The target was glutamyl-tRNA amidotransferase from Chloroflexota.

Target sequence: MLAKDEPRKAALRMLTAAIKNADIEAGSELTEGDLLVVVQRQVKQRRESIEEFRKGGRDDLAEREEAELEAFAGYLPKEADRGEISEAAHLTIKETGASGPRDIGKVMPLLIKQFQGRADGRVISEIVRELLG

Starting nanobody, numbered sequentially along the chain: QVQLVESGGGLVRTGGSLRLSCAASGSGVGIFEAKWYRQAPGLQREWIATIEYDGSTRYASSVEGRFTGSRENEETVYLYLNNLEPEDTAVYYCEVHDWADGEDYWGQGTQVTVSS

All structures and outcomes described here were predicted by computation, not measured.

## Round 1

Relative to the starting design, H97→L + W99→L + D104→T made the predicted interaction with the target weaker. All three mutations lay in the binder's CDR3 loop. W99 had rested against the target's hydrophobic I104, M108, P109 and I112 and made a backbone hydrogen bond to R129, while H97 had packed against target R122 and D104 had formed a salt bridge with it. The variant could not be placed reliably, so its contacts were unknown. A smaller side chain at 99 or the loss of partners for R122 could have explained the decline. The starting design was retained.

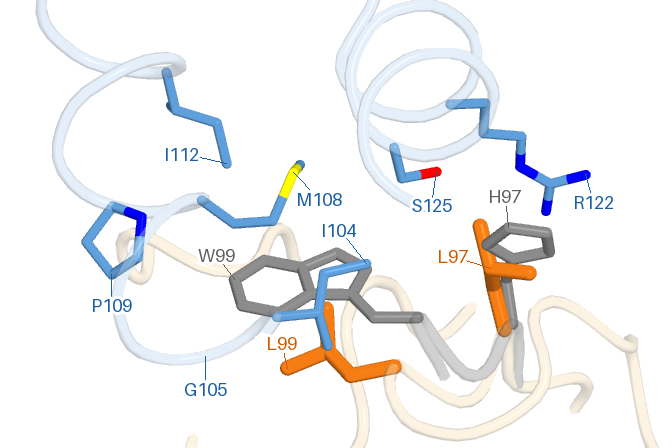
W99→L and H97→L are overlaid on the earlier pose near target I104, M108, P109, I112 and R122, with old side chains gray, new ones orange and target residues blue. In every panel, a dashed line is a polar contact in that particular model; the description keeps to bonds found in a majority of the models.

## Round 2

Once V29→I + Y53→R + R58→K was in the sequence, predicted affinity was lower. In CDR1, V29 had touched target I104. In CDR2, Y53 had leaned on target P109, and R58 had lain along target K44 and Q45 while pairing with E48. No dependable pose emerged for the variant. Arginine may have been a poor substitute for a ring beside proline, but its effect could not be separated from the others, and all three mutations were dropped.

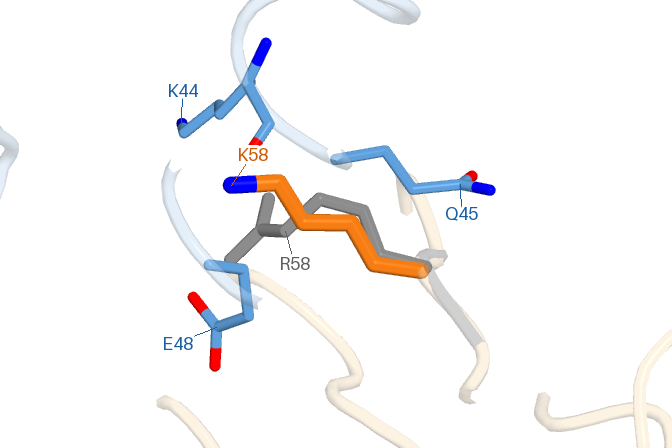
R58→K is overlaid on the earlier pose beside target K44, Q45 and E48.

## Round 3

When V29→Y + S56→G + R58→Y was introduced, the modelled interaction strengthened. Y29 kept the contact with target I104 and also reached R102, packing against it and hydrogen bonding to its backbone. Y58 gave up the salt bridge to target E48, but it no longer held a positive charge near K44, and it lay across R41, K44 and Q45. A neutral ring can rest on such long side chains without repelling their charged tips. Binder position 56 had no steady contact before or after, and W99 lost its contact with target I104. Either tyrosine could have contributed, and the variant became the best design so far.

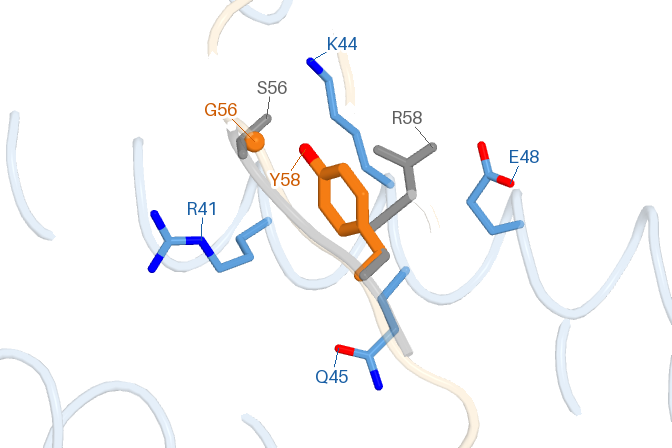
R58→Y and S56→G are shown with target R41, K44, Q45 and E48.

## Round 4

In the calculations, D101→S appeared to boost binding. This CDR3 residue only grazed target R129, whether as aspartate or as serine, so the contacts did not explain the gain. The mutation was carried forward.

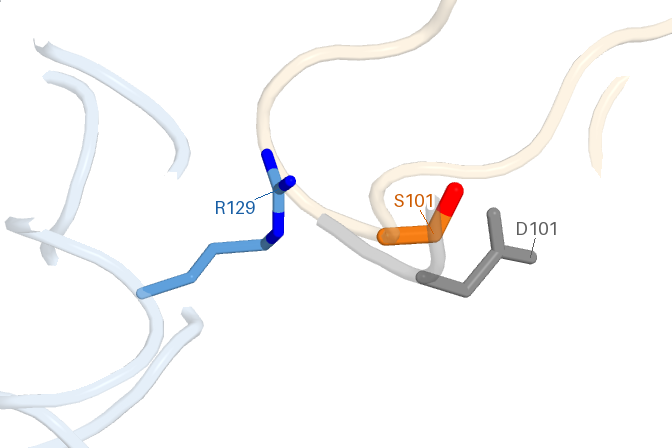
D101→S is shown with target R129.

## Round 5

E52→P + T57→V + Y59→W rendered the modelled binder less sticky toward the target. In CDR2, binder E52 had formed salt bridges with target R41 and K44, whereas proline made no lasting contact. The backbone hydrogen bond from Y59 to target Q45 dwindled to a glancing contact with tryptophan, and position 57 stayed at the fringe of target R41.

Elsewhere, binder E64 lost its hydrogen bond to target Q45, while binder K35 gained salt bridges to target E51 and E52 and came near the like-charged K55. These changes suggested that the binder had shifted, perhaps for want of its acidic anchor. The variant was discarded.

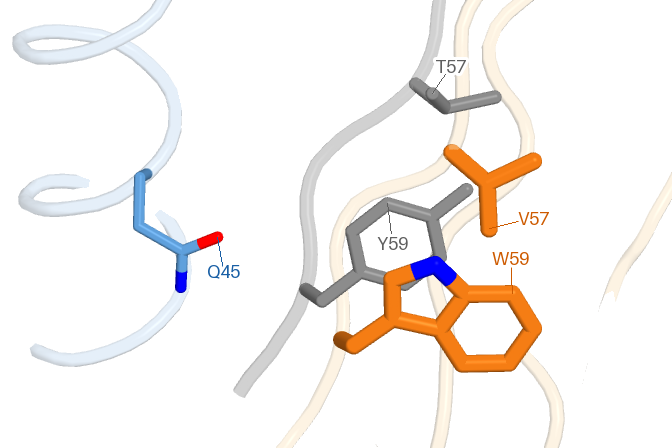
Y59→W and T57→V are shown with target Q45.

## Round 6

With D104→N, binding was expected to decrease relative to the best design so far. By this stage binder D104 only skimmed target R122, and asparagine did the same. Framework residue W47 gained a contact with target S49, which offered no explanation for a decline. The aspartate's charge may have attracted the arginine from a distance, or helped to shape CDR3. D104 stayed.

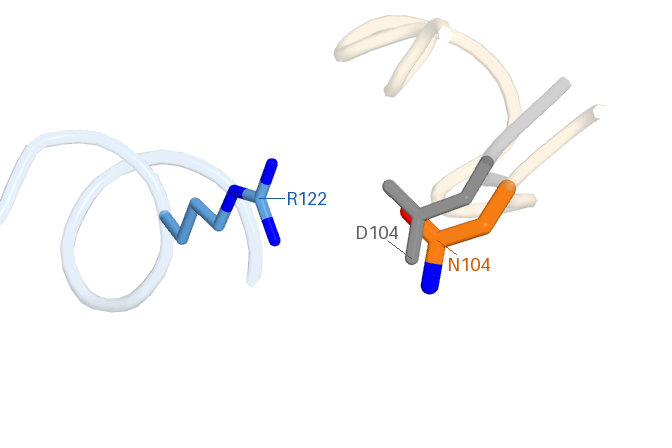
D104→N is shown with target R122.

## Round 7

Compared with the best design so far, D104→S made the predicted interaction weaker. Serine also had only marginal contact with target R122. Two different neutral, polar replacements had now each fared worse in isolation, which suggested that the negative charge mattered even without a close salt bridge. The aspartate was again retained.

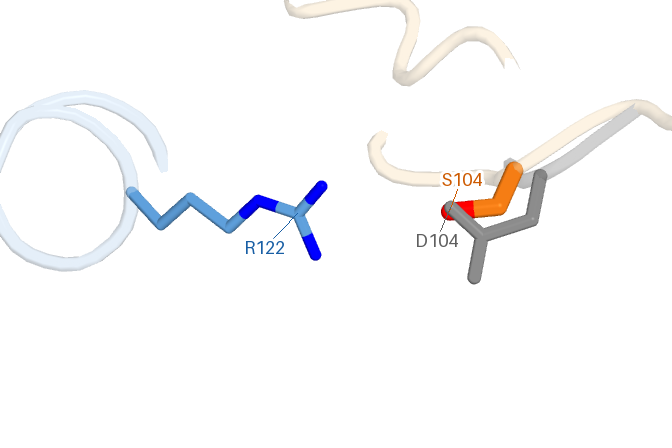
D104→S is shown with target R122.

## Round 8

Once G102→L was in the sequence, computed affinity was far lower. This CDR3 glycine had scarcely reached target R129, and the leucine variant could not be positioned with confidence. Since there was little direct contact to lose, the cause may have lain in the loop itself: glycine fits tight spaces and permits backbone angles that leucine disfavors. G102 was kept.

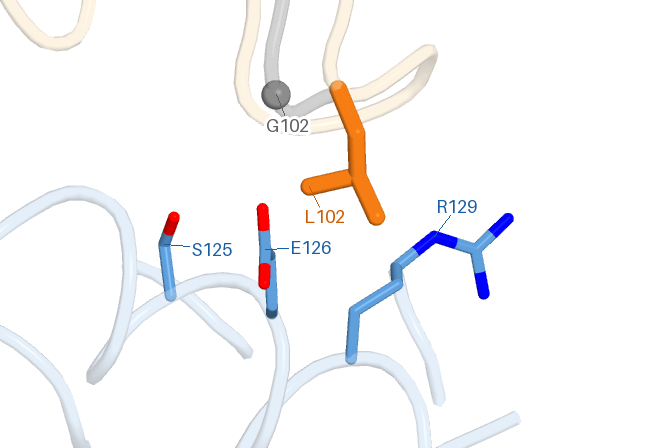
G102→L is shown with target S125, E126 and R129.

## Round 9

When Y53→G + G56→N was introduced, the modelled interaction weakened greatly. Removing the ring at binder position 53 eliminated its packing against target P109. At 56, a faint contact with target R41 was exchanged for a faint one with Q116. The lost packing was a plausible cause, although relocating a glycine could also have reshaped CDR2. Neither mutation was adopted.

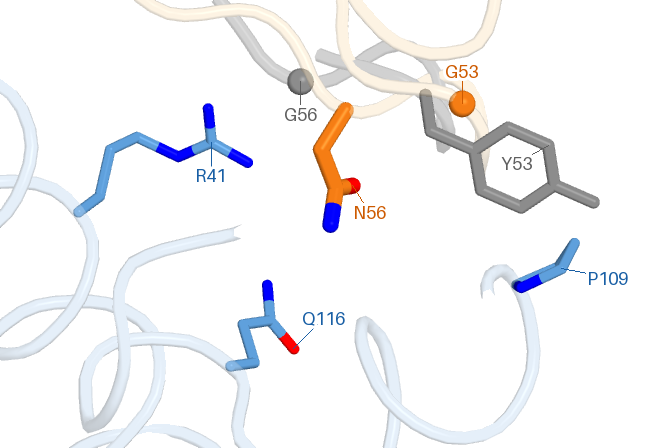
Y53→G and G56→N are shown with target R41, P109 and Q116.

## Round 10

According to the prediction, I31→Y + Y59→S improved binding. In CDR1, I31 had covered target I104 and G105, whereas Y31 covered G105 and P109. Glycine and proline offer a shallow, nonpolar surface that can suit a flat ring. S59 preserved the backbone hydrogen bond to target Q45, which evidently did not require tyrosine.

In addition, binder Y53 gained contact with target I112, framework R45 gained a backbone hydrogen bond to target K55, and binder E52 came near the like-charged target D120. The two mutations were carried forward together, their separate contributions unknown.

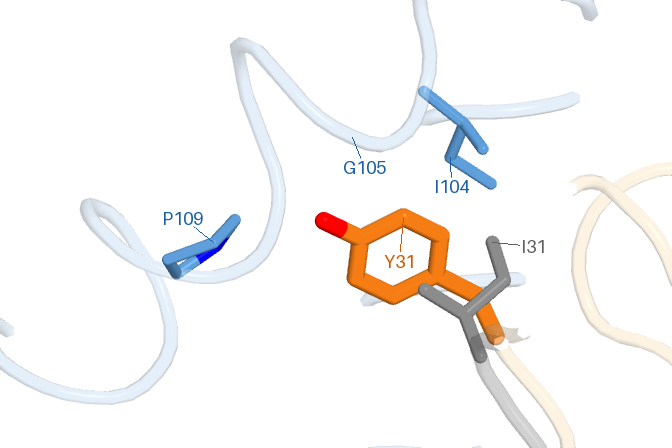
I31→Y is shown with target I104, G105 and P109.

## Round 11

G56→S + Y58→R + S59→Y left the binder with a much weaker predicted hold on the target. All three mutations restored starting residues. S56 packed against target R41, and Y59 kept the backbone hydrogen bond to Q45. R58 recovered its salt bridge with target E48 but again placed a positive charge beside K44, and binder E52 lost its salt bridge to target R41. Together with round 3, this suggested that the basic patch favored a neutral ring at 58, although position 56 had changed on both occasions. The reversions were rejected.

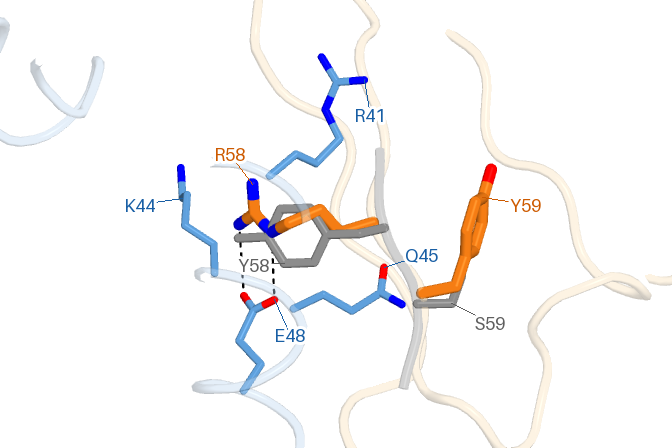
Y58→R and S59→Y are shown with target R41, K44, Q45 and E48.

## Round 12

For S27→V + T57→A + S101→N, binding was expected to increase over the best design so far. The mutated sites revealed little: 27 had no steady target contact, 57 still brushed target R41, and 101 still brushed R129. The new contacts arose elsewhere, as binder Y29 reached target P101, Y31 reached I104, and framework S61 gained a backbone hydrogen bond to target S49. The benefit may therefore have been indirect, through a change in how the binder sat. All three mutations were kept.

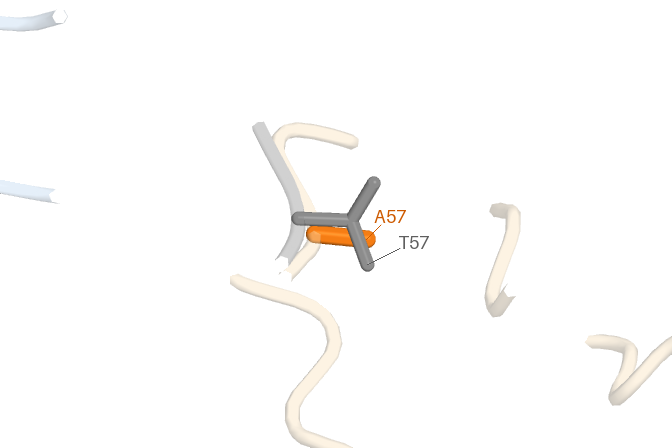
T57→A is shown, with no target residue near enough to be drawn.

## Round 13

Relative to the best design so far, Y29→W + G56→Y + A100→T made the computed interaction far weaker. W29 held on to target R102 but not P101, Y56 settled against R41, and CDR3 position 100 traded target I104 for P101. Meanwhile binder Y31 lost target P109, Y58 lost R41, and S61 lost its backbone hydrogen bond to S49. Each new side chain was larger than the old one, and the added bulk probably displaced neighbors that had fitted well. The variant was set aside.

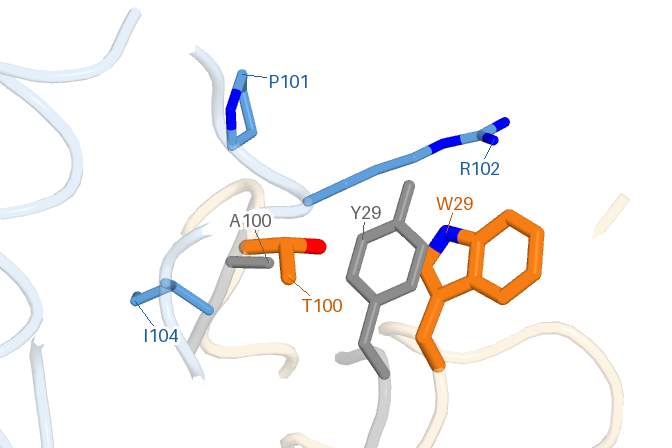
A100→T and Y29→W are shown with target P101, R102 and I104.

## Round 14

With E33→Q + K35→D + Y58→W in the sequence, predicted affinity fell sharply. In CDR1, E33 had formed a salt bridge with target R122, and K35, though near that same arginine, had formed one with E48. Y58 had spanned target R41, K44 and Q45. The variant yielded no trustworthy pose, but glutamine lacked the charge for the first bridge, and aspartate would be expected to repel the partner in the second. The larger ring at 58 may also have contributed. None of the mutations was retained.

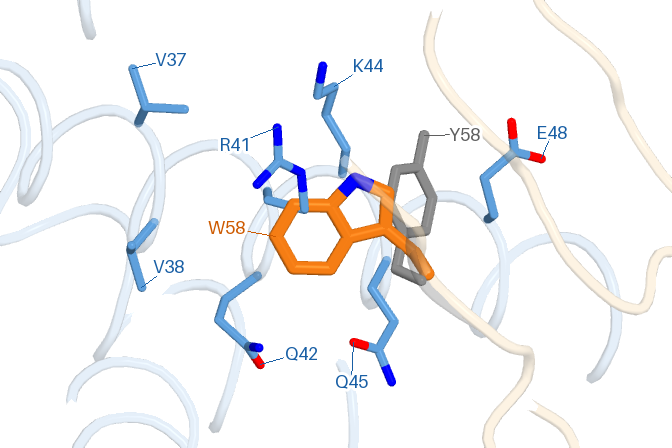
Y58→W is overlaid on the earlier pose near target R41, K44, Q45 and E48.

## Round 15

Once Y29→W + Y31→W + Y53→R was introduced, the modelled interaction weakened. W29 moved from target P101 and R102 to I104. W31 kept target M108 and P109 but gave up I104 and G105, and R53 found nothing to replace the tyrosine's contact with I112. Binder E64 also lost its hydrogen bond to target Q45. Larger rings and a charged side chain, taken together, seemed to fit this mostly nonpolar surface less well than the tyrosines, which were kept.

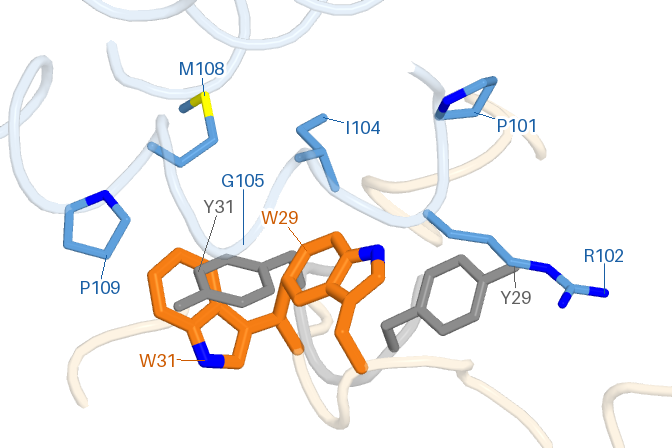
Y31→W and Y29→W are shown with target P101, R102, I104, G105, M108 and P109.

## The final design and the target's preferences

The best design overall came from round 12. It carried S27→V + V29→Y + I31→Y + S56→G + T57→A + R58→Y + Y59→S + D101→N, had a confidently modelled interface, and was predicted to bind far better than the starting nanobody.

Final sequence: QVQLVESGGGLVRTGGSLRLSCAASGVGYGYFEAKWYRQAPGLQREWIATIEYDGGAYSASSVEGRFTGSRENEETVYLYLNNLEPEDTAVYYCEVHDWANGEDYWGQGTQVTVSS

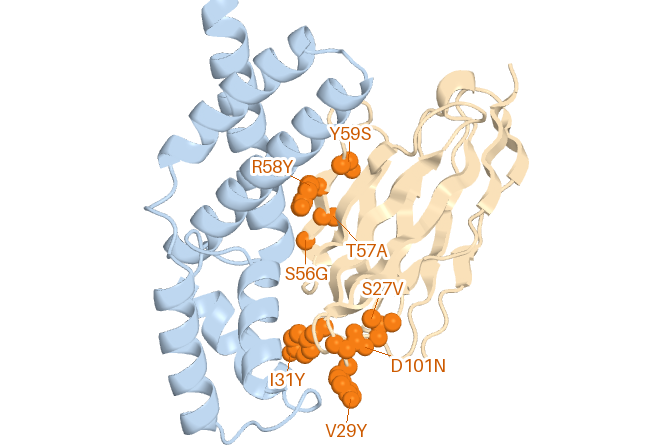
The final complex is shown with the target pale blue, the binder pale orange and the side chains that differ from the start as orange spheres.

The predictions favored aromatic cover over the target's largely nonpolar stretch from P101 to I112. Binder tyrosines at 29, 31 and 53 and tryptophan at 99 supplied it, with a small alanine at 100 against target I104. Around this patch they favored complementary charges: binder E33 for target R122, binder K35 for target E48, and binder E52 for target R41 and K44, with a neutral tyrosine at 58 alongside. Binder R45, W47, S59, S61 and E64 added hydrogen bonds along the target's helical face, and H97 added one to R122.

The predictions also favored keeping binder G102 and D104, whose importance single mutations revealed despite their sparse contacts. They disfavored combinations that removed the salt-bridging residues or the rings at 53 and 99, put a positive charge at 58, replaced glycine at 56, or enlarged the interface tyrosines to tryptophan, although none of those changes was tested alone.